# Nanobody recognition of a NadR/Ttd14 AAA domain-containing protein

The target, a NadR/Ttd14 AAA domain-containing protein from Bacteroidia: MAEKIKHIVITGPESTGKTELARGLAEHFQTTWVPEYARSYVENLGRPYTRKDVETIARHQLLQEKEFQAKAQNGFLFFDTWLIITKIWFEVVYGECPDWVKEHISQSPIDLFLVCDTDLPWIPDSVRENGGEKRDELMEMYCREIESFGFPYAIVSGSGKARLNNALKFIHEKL

The starting nanobody: DVQLQASGGGSVQAGGSLRLSCVASQNISSFLSMGWYRQVPGSQRERVALIQREHTIYAGSVEGRFTISRDNAKNSIYLQMNNLKPEDSAVYYCRAFSNEVYWGQGTQVTVSS

Predicted structure:
Amino acid sequence: MAEKIKHIVITGPESTGKTELARGLAEHFQTTWVPEYARSYVENLGRPYTRKDVETIARHQLLQEKEFQAKAQNGFLFFDTWLIITKIWFEVVYGECPDWVKEHISQSPIDLFLVCDTDLPWIPDSVRENGGEKRDELMEMYCREIESFGFPYAIVSGSGKARLNNALKFIHEKL
Amino acid sequence: DVQLQASGGGSVQAGGSLRLSCVASQNISSFLSMGWYRQVPGSQRERVALIQREHTIYAGSVEGRFTISRDNAKNSIYLQMNNLKPEDSAVYYCRAFSNEVYWGQGTQVTVSS
Repeated sequence: MAEKIKHIVITGPESTGKTELARGLAEHFQTTWVPEYARSYVENLGRPYTRKDVETIARHQLLQEKEFQAKAQNGFLFFDTWLIITKIWFEVVYGECPDWVKEHISQSPIDLFLVCDTDLPWIPDSVRENGGEKRDELMEMYCREIESFGFPYAIVSGSGKARLNNALKFIHEKL
Repeated sequence: DVQLQASGGGSVQAGGSLRLSCVASQNISSFLSMGWYRQVPGSQRERVALIQREHTIYAGSVEGRFTISRDNAKNSIYLQMNNLKPEDSAVYYCRAFSNEVYWGQGTQVTVSS
């Protein structure tokens, strides 16, 4: 018998602990989580990315969703970031986003976004351009995009087990 | 054009209290978030407190001592600062976000030992 699966996206600016939270939630519910493809792709690229690379990443995210849907257990599937962030990426860097990306977001059955707060220390390095106040603005942009598509969300603060417990509370309250 | 007018800064002894006010030129329910940031010379502005919809978020260094609140009828947010420490001395800025960031003028808070 097929289970109804809740789709929960963990998102937020860089260096906010998204991956650790996504993994921890998946472990708690004894299910799986979809890793962030963009990070892996860009880190292994060996050259500056282009608009075509961002579109390749977006299309792969759709394939990942289908693959991991089949692996999901106990009624939950978690995502370490998701296509709405890729839309923002297109718009910030290129000033536009392909229509198919926007259409897919609108039609997707995401049940909840958990937006990681910017309360963790920002660690500057040569690849990271968005620190301090800029991370706060990015978090706000993400939340506004999520609201514009009508998805529910909560902001998750704290670190480690405290953050995981806060996320579990919001999942219980919102779902 | 959005205008944010911050006030209520001043000098107090450690352990004292201050209340900051920020009045917006338009209906504050139109903002996604409003909050308070502070800056000491030579440092970046740091977030002190934020209201985003029904969420309130505080910097760890002020949690339990500061309280952010909102009064939509007065188009205002407030920061109640209790048990002030010398480390809280800074210029405090009101900030709002909708499609972009808006900053108010700073108000100086000085806490002497």

Numbering is sequential along each chain and follows no antibody scheme. The binder ends at residue 113, so all higher numbers belong to the target.

The site combines an acidic helical surface (E133, D136, E137, E140 and E147, interspersed with M141, C143 and R144) with a strand bearing Y153, A154 and I155. The binder's CDR1, CDR3 and framework meet the helical surface, while CDR2 also reaches the strand. All structures and effects on binding described here are computed, not measured in a laboratory.

## Step 1: S33→V

In CDR1, S33 hydrogen-bonds to target E140. With S33→V applied, predicted binding is greatly reduced.

No reliable pose emerges. Valine has no hydroxyl, so it probably forfeits the bond while crowding the carboxylate. Serine stays.

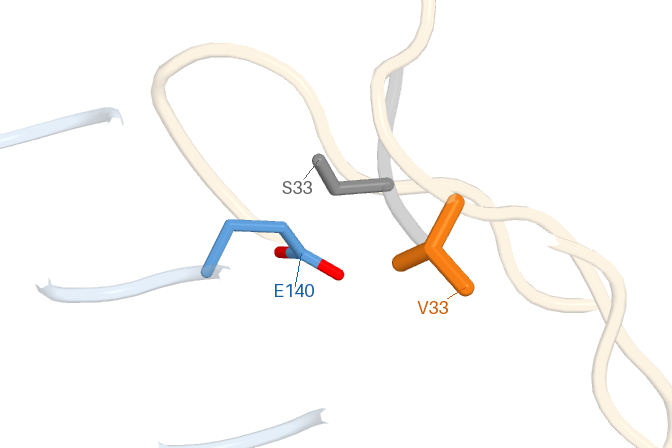
S33→V beside target E140, with the old side chain gray, the new one orange and target residues blue. Here and below, any dashes link polar atoms that lie close in one sampled model; the text follows the consensus of the predictions, so the two can differ.

## Step 2: F97→H

F97 in CDR3 lies against target E140, M141 and R144. The F97→H variant is predicted to perform worse than the working design and is set aside.

Histidine touches E137 and E140 and hydrogen-bonds to the latter, but leaves M141 and R144; contacts also shift in CDR1 and CDR2. The polar bond apparently cannot replace the phenyl ring's packing.

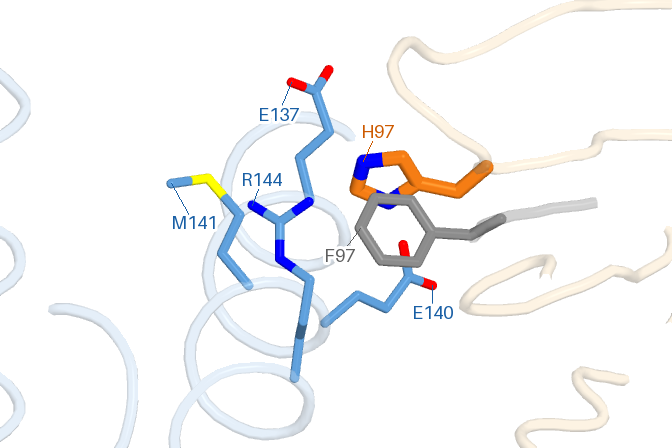
F97→H with target E137, E140, M141 and R144.

## Step 3: R95→D

R95 in CDR3 forms a salt bridge with target E140. For this binder, R95→D is expected to hinder binding severely.

The variant cannot be placed with confidence. Charge reversal likely turns attraction to the acidic helix into repulsion. Arginine stays.

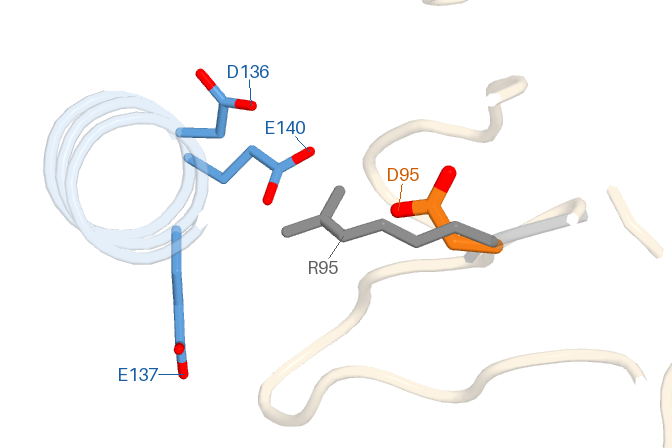
R95→D, overlaid on the earlier pose, with target D136, E137 and E140.

## Step 4: F97→G + N99→W

F97 covers target E140, M141 and R144, and its CDR3 neighbor N99 hydrogen-bonds to R144. The double variant is classed as strongly affinity-lowering in the prediction and is dropped.

Its pose is uncertain. Glycine removes a packing surface and tryptophan adds bulk at a polar contact; either could be responsible.

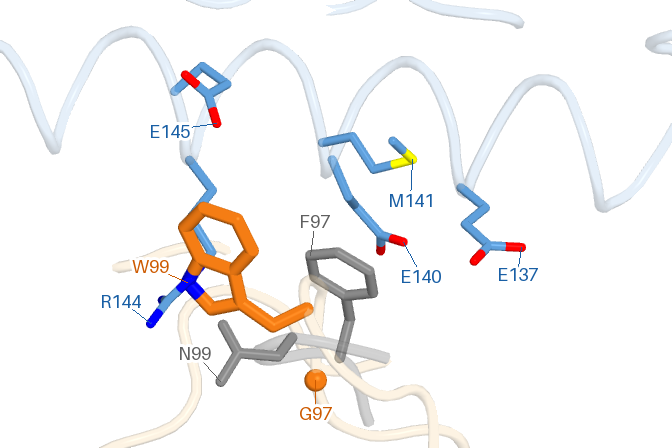
F97→G + N99→W, overlaid on the earlier pose, with target E137, E140, M141, R144 and E145.

## Step 5: I57→L

I57 in CDR2 rests on target D117 and I155. With I57→L applied, predicted binding is enhanced, and this variant becomes the working design.

Leucine keeps both partners. Nearby, binder H55 gains a hydrogen bond to the I155 backbone, while Q52 loses its bond to Y153. Moving the side-chain branch may let CDR2 settle better against the strand.

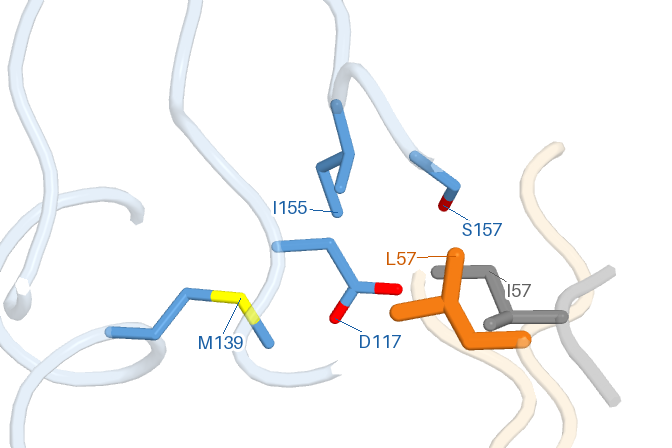
I57→L with target D117, M139, I155 and S157.

## Step 6: S33→K + N99→Q

S33 touches and hydrogen-bonds to target E140, while N99 hydrogen-bonds to R144. The variant is modelled as performing far worse than the working design, and neither substitution is kept.

No dependable binding mode appears. Lysine complements the charge of E140 but may be too long for serine's place, though glutamine could also disturb the bonding to R144.

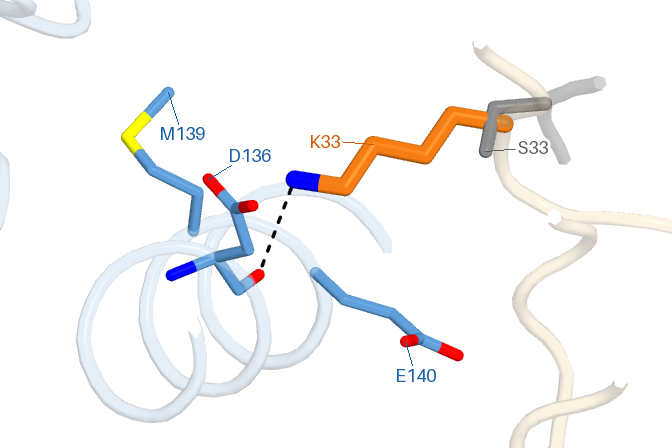
S33→K with target D136, M139 and E140.

## Step 7: Q52→F + Y58→R

In CDR2, Q52 contacts target C143 and I155, whereas Y58 only grazes D119. Together, the substitutions hinder predicted binding and are discarded.

F52 adds contacts with E140 and Y153, and L57 reaches M139, but R58 finds no steady partner and H55 loses its bond to the I155 backbone. The ring may displace the loop, although its effect cannot be separated from that of R58.

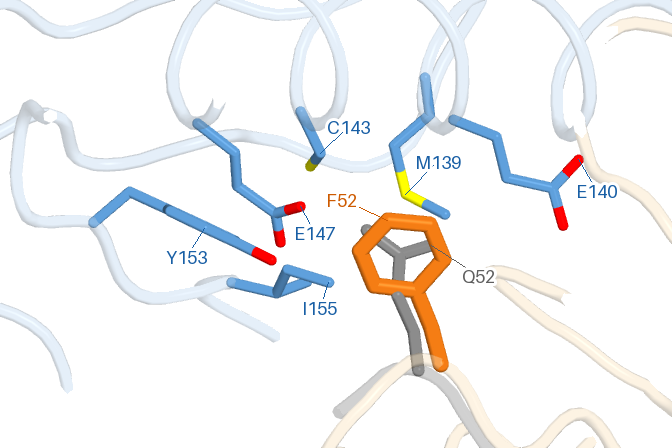
Q52→F with target M139, E140, C143, E147, Y153 and I155.

## Step 8: Q52→I + H55→Y

Q52 meets target C143 and I155; H55 lies against A154, I155 and F170 and bonds to the I155 backbone. The pair is computed to be affinity-enhancing, and both substitutions join L57 in the working design.

I52 touches only I155. Y55 preserves histidine's packing but hydrogen-bonds to the Y153 backbone instead. Binder L32 now reaches C143, and L50 reaches D136. A compact hydrophobe and a longer aromatic plausibly fit the strand's nonpolar surface better, but neither can be credited alone.

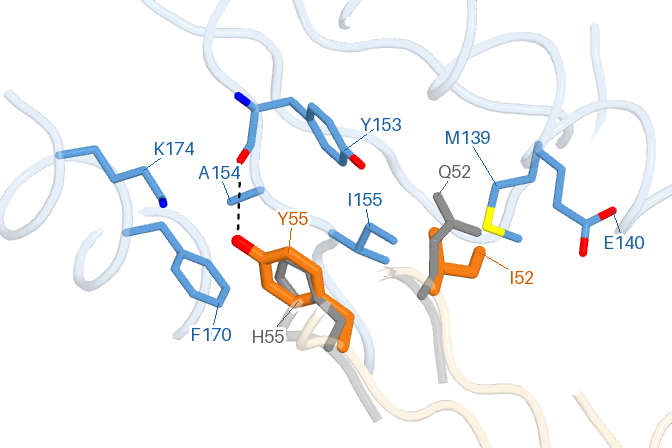
Q52→I + H55→Y with target M139, E140, Y153, A154, I155, F170 and K174.

## Step 9: L57→Y + V101→D

L57 leans on target I155, and V101 in CDR3 on E137. With both substitutions applied, binding is expected to fall sharply, so the working design stands.

The complex has no trustworthy pose. Tyrosine may crowd the strand, aspartate may repel E137, or both.

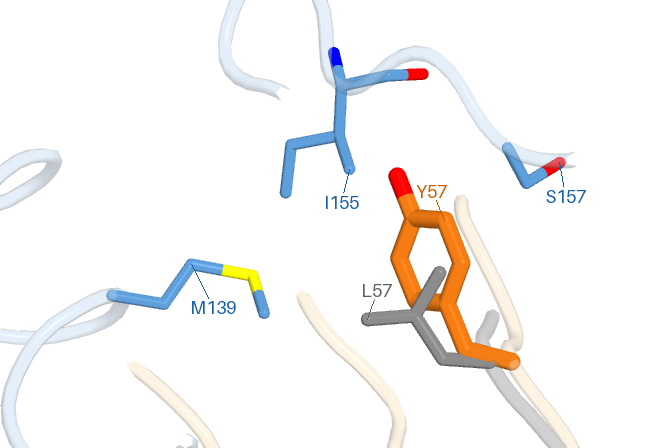
L57→Y, overlaid on the earlier pose, with target M139, I155 and S157.

## Step 10: N99→W

N99 makes a backbone hydrogen bond with target R144. In the prediction, N99→W performs far worse than the working design and is rejected.

No convincing placement is found. Tryptophan, paired with another substitution in step 4, is here damaging by itself. Its bulk may prevent the loop shape that presents the CDR3 backbone to R144.

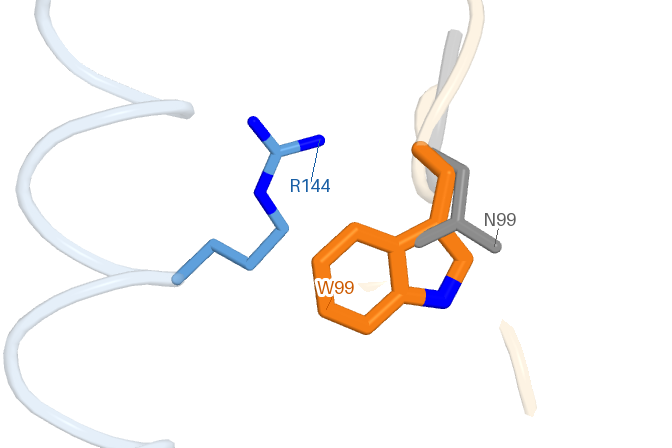
N99→W, overlaid on the earlier pose, with target R144.

## Step 11: I52→L + S98→R

I52 touches target I155, and S98 in CDR3 makes a backbone hydrogen bond with R144. For this binder, the pair is predicted to be roughly binding-neutral and is not adopted.

L52 keeps I155 and adds C143, while L32 loses C143 and R144, and L50 loses D136. R98 retains the backbone bond, which probably depends little on the side chain.

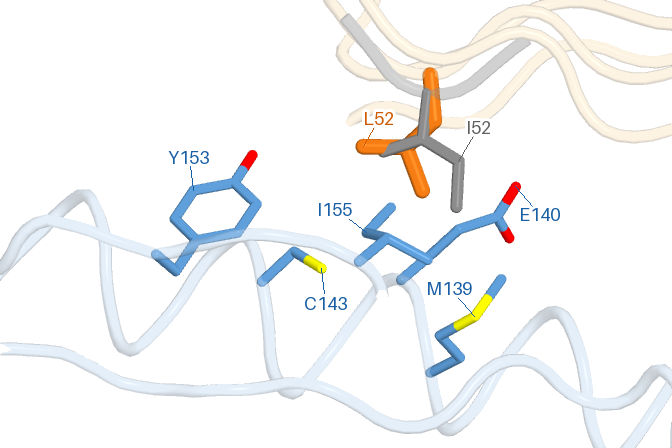
I52→L with target M139, E140, C143, Y153 and I155.

## Step 12: L50→R + R95→L

L50 in CDR2 rests against target D136, and R95 now forms salt bridges with E133 and E140. The variant is computed to be strongly affinity-lowering and is dropped.

R50 forms salt bridges with D136 and E140, but L95 has no stable contact, and binder S33 and Y37 lose packing against the helix. An arginine at 50 apparently cannot stand in for the one at 95, and may itself disturb its neighbors.

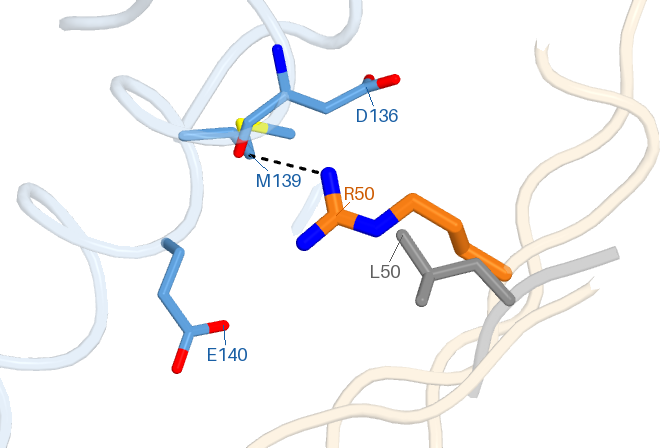
L50→R with target D136, M139 and E140.

## Step 13: L50→E

L50 offers target D136 an uncharged contact. With L50→E applied, modelled binding is greatly reduced.

The pose is unresolved, and repulsion between the new carboxylate and the acidic helix is a likely cause. Leucine stays.

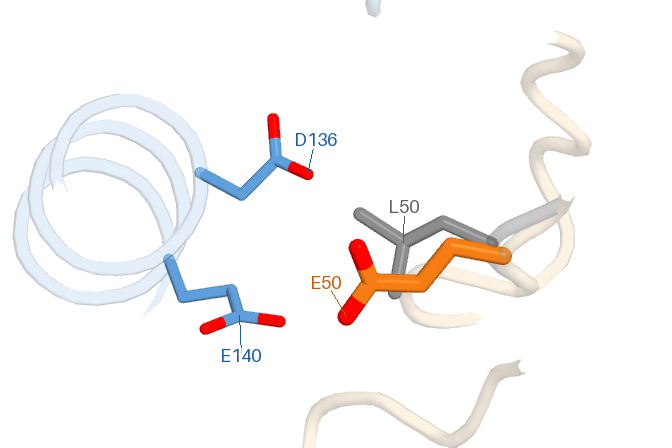
L50→E, overlaid on the earlier pose, with target D136 and E140.

## Step 14: Y55→L + S98→N

Y55 bonds to the target's Y153 backbone and covers A154, I155 and F170; S98 has its backbone bond with R144. The variant is predicted to fare far worse than the working design and is discarded.

L55 retains only I155, L57 loses its contact with that residue, and N99 loses its bond to R144. Because N98 keeps its own bond, loss of the tyrosine is the likelier cause, though asparagine could unsettle neighboring N99.

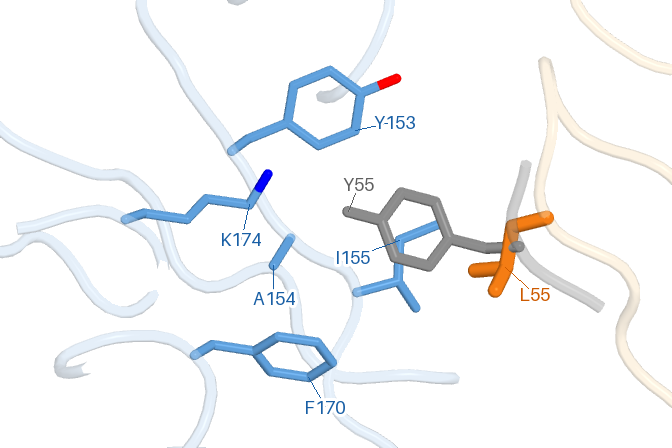
Y55→L with target Y153, A154, I155, F170 and K174.

## Step 15: L32→I

L32 in CDR1 contacts target E140, C143 and R144. For this binder, L32→I is about binding-neutral in the prediction, and leucine is retained.

Isoleucine touches only R144, suggesting that the other contacts contribute little.

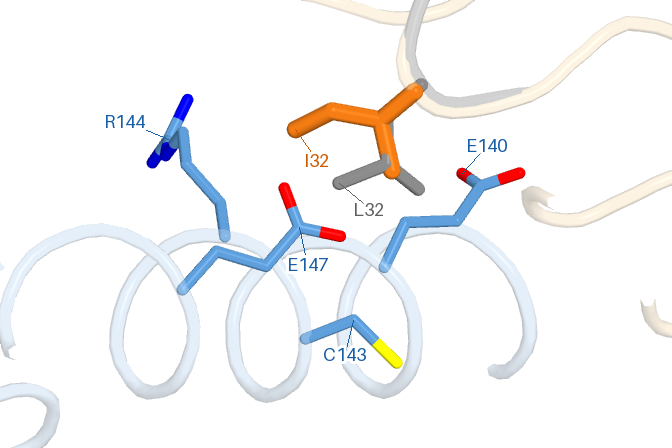
L32→I with target E140, C143, R144 and E147.

## The final design: Q52→I + H55→Y + I57→L

The best design overall: DVQLQASGGGSVQAGGSLRLSCVASQNISSFLSMGWYRQVPGSQRERVALIIREYTLYAGSVEGRFTISRDNAKNSIYLQMNNLKPEDSAVYYCRAFSNEVYWGQGTQVTVSS

It is predicted to bind far better than the starting nanobody, through a confidently modelled interface.

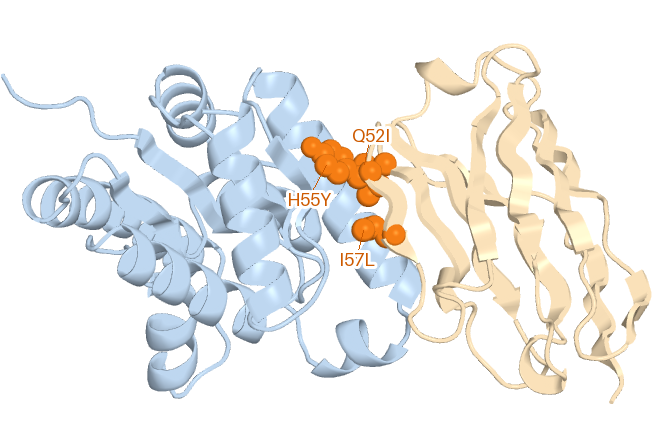
The final complex, with the target pale blue, the binder pale orange and the substituted side chains I52, Y55 and L57 as orange spheres.

## What this target wants from a binder

Along the acidic helix, the predictions favor arginine at binder position 95, bridging target E133 and E140, and a small hydrogen-bonding serine at 33. Phenylalanine at 97 spreads across the helix, leucine at 50 sits against D136, and backbone bonds at 98 and 99 engage R144. Binder Y37, R47 and R53 add polar contacts with target acids, but their importance is untested.

The predicted gains come from CDR2 against the target strand: tyrosine at 55 together with a medium aliphatic residue at 52, and leucine at 57. Position 32 accepts leucine or isoleucine, and 98 appears to tolerate arginine.

The predictions disfavor acidic residues at 50 and 95, valine at 33, histidine at 97 and tryptophan at 99. Paired substitutions also cast doubt on aspartate at 101, aromatics at 52 and 57, and leucine at 55. Although the site is acidic, the variants carrying lysine at 33 or arginine at 50 fare poorly, which suggests that complementary charge helps only where the side chain also fits.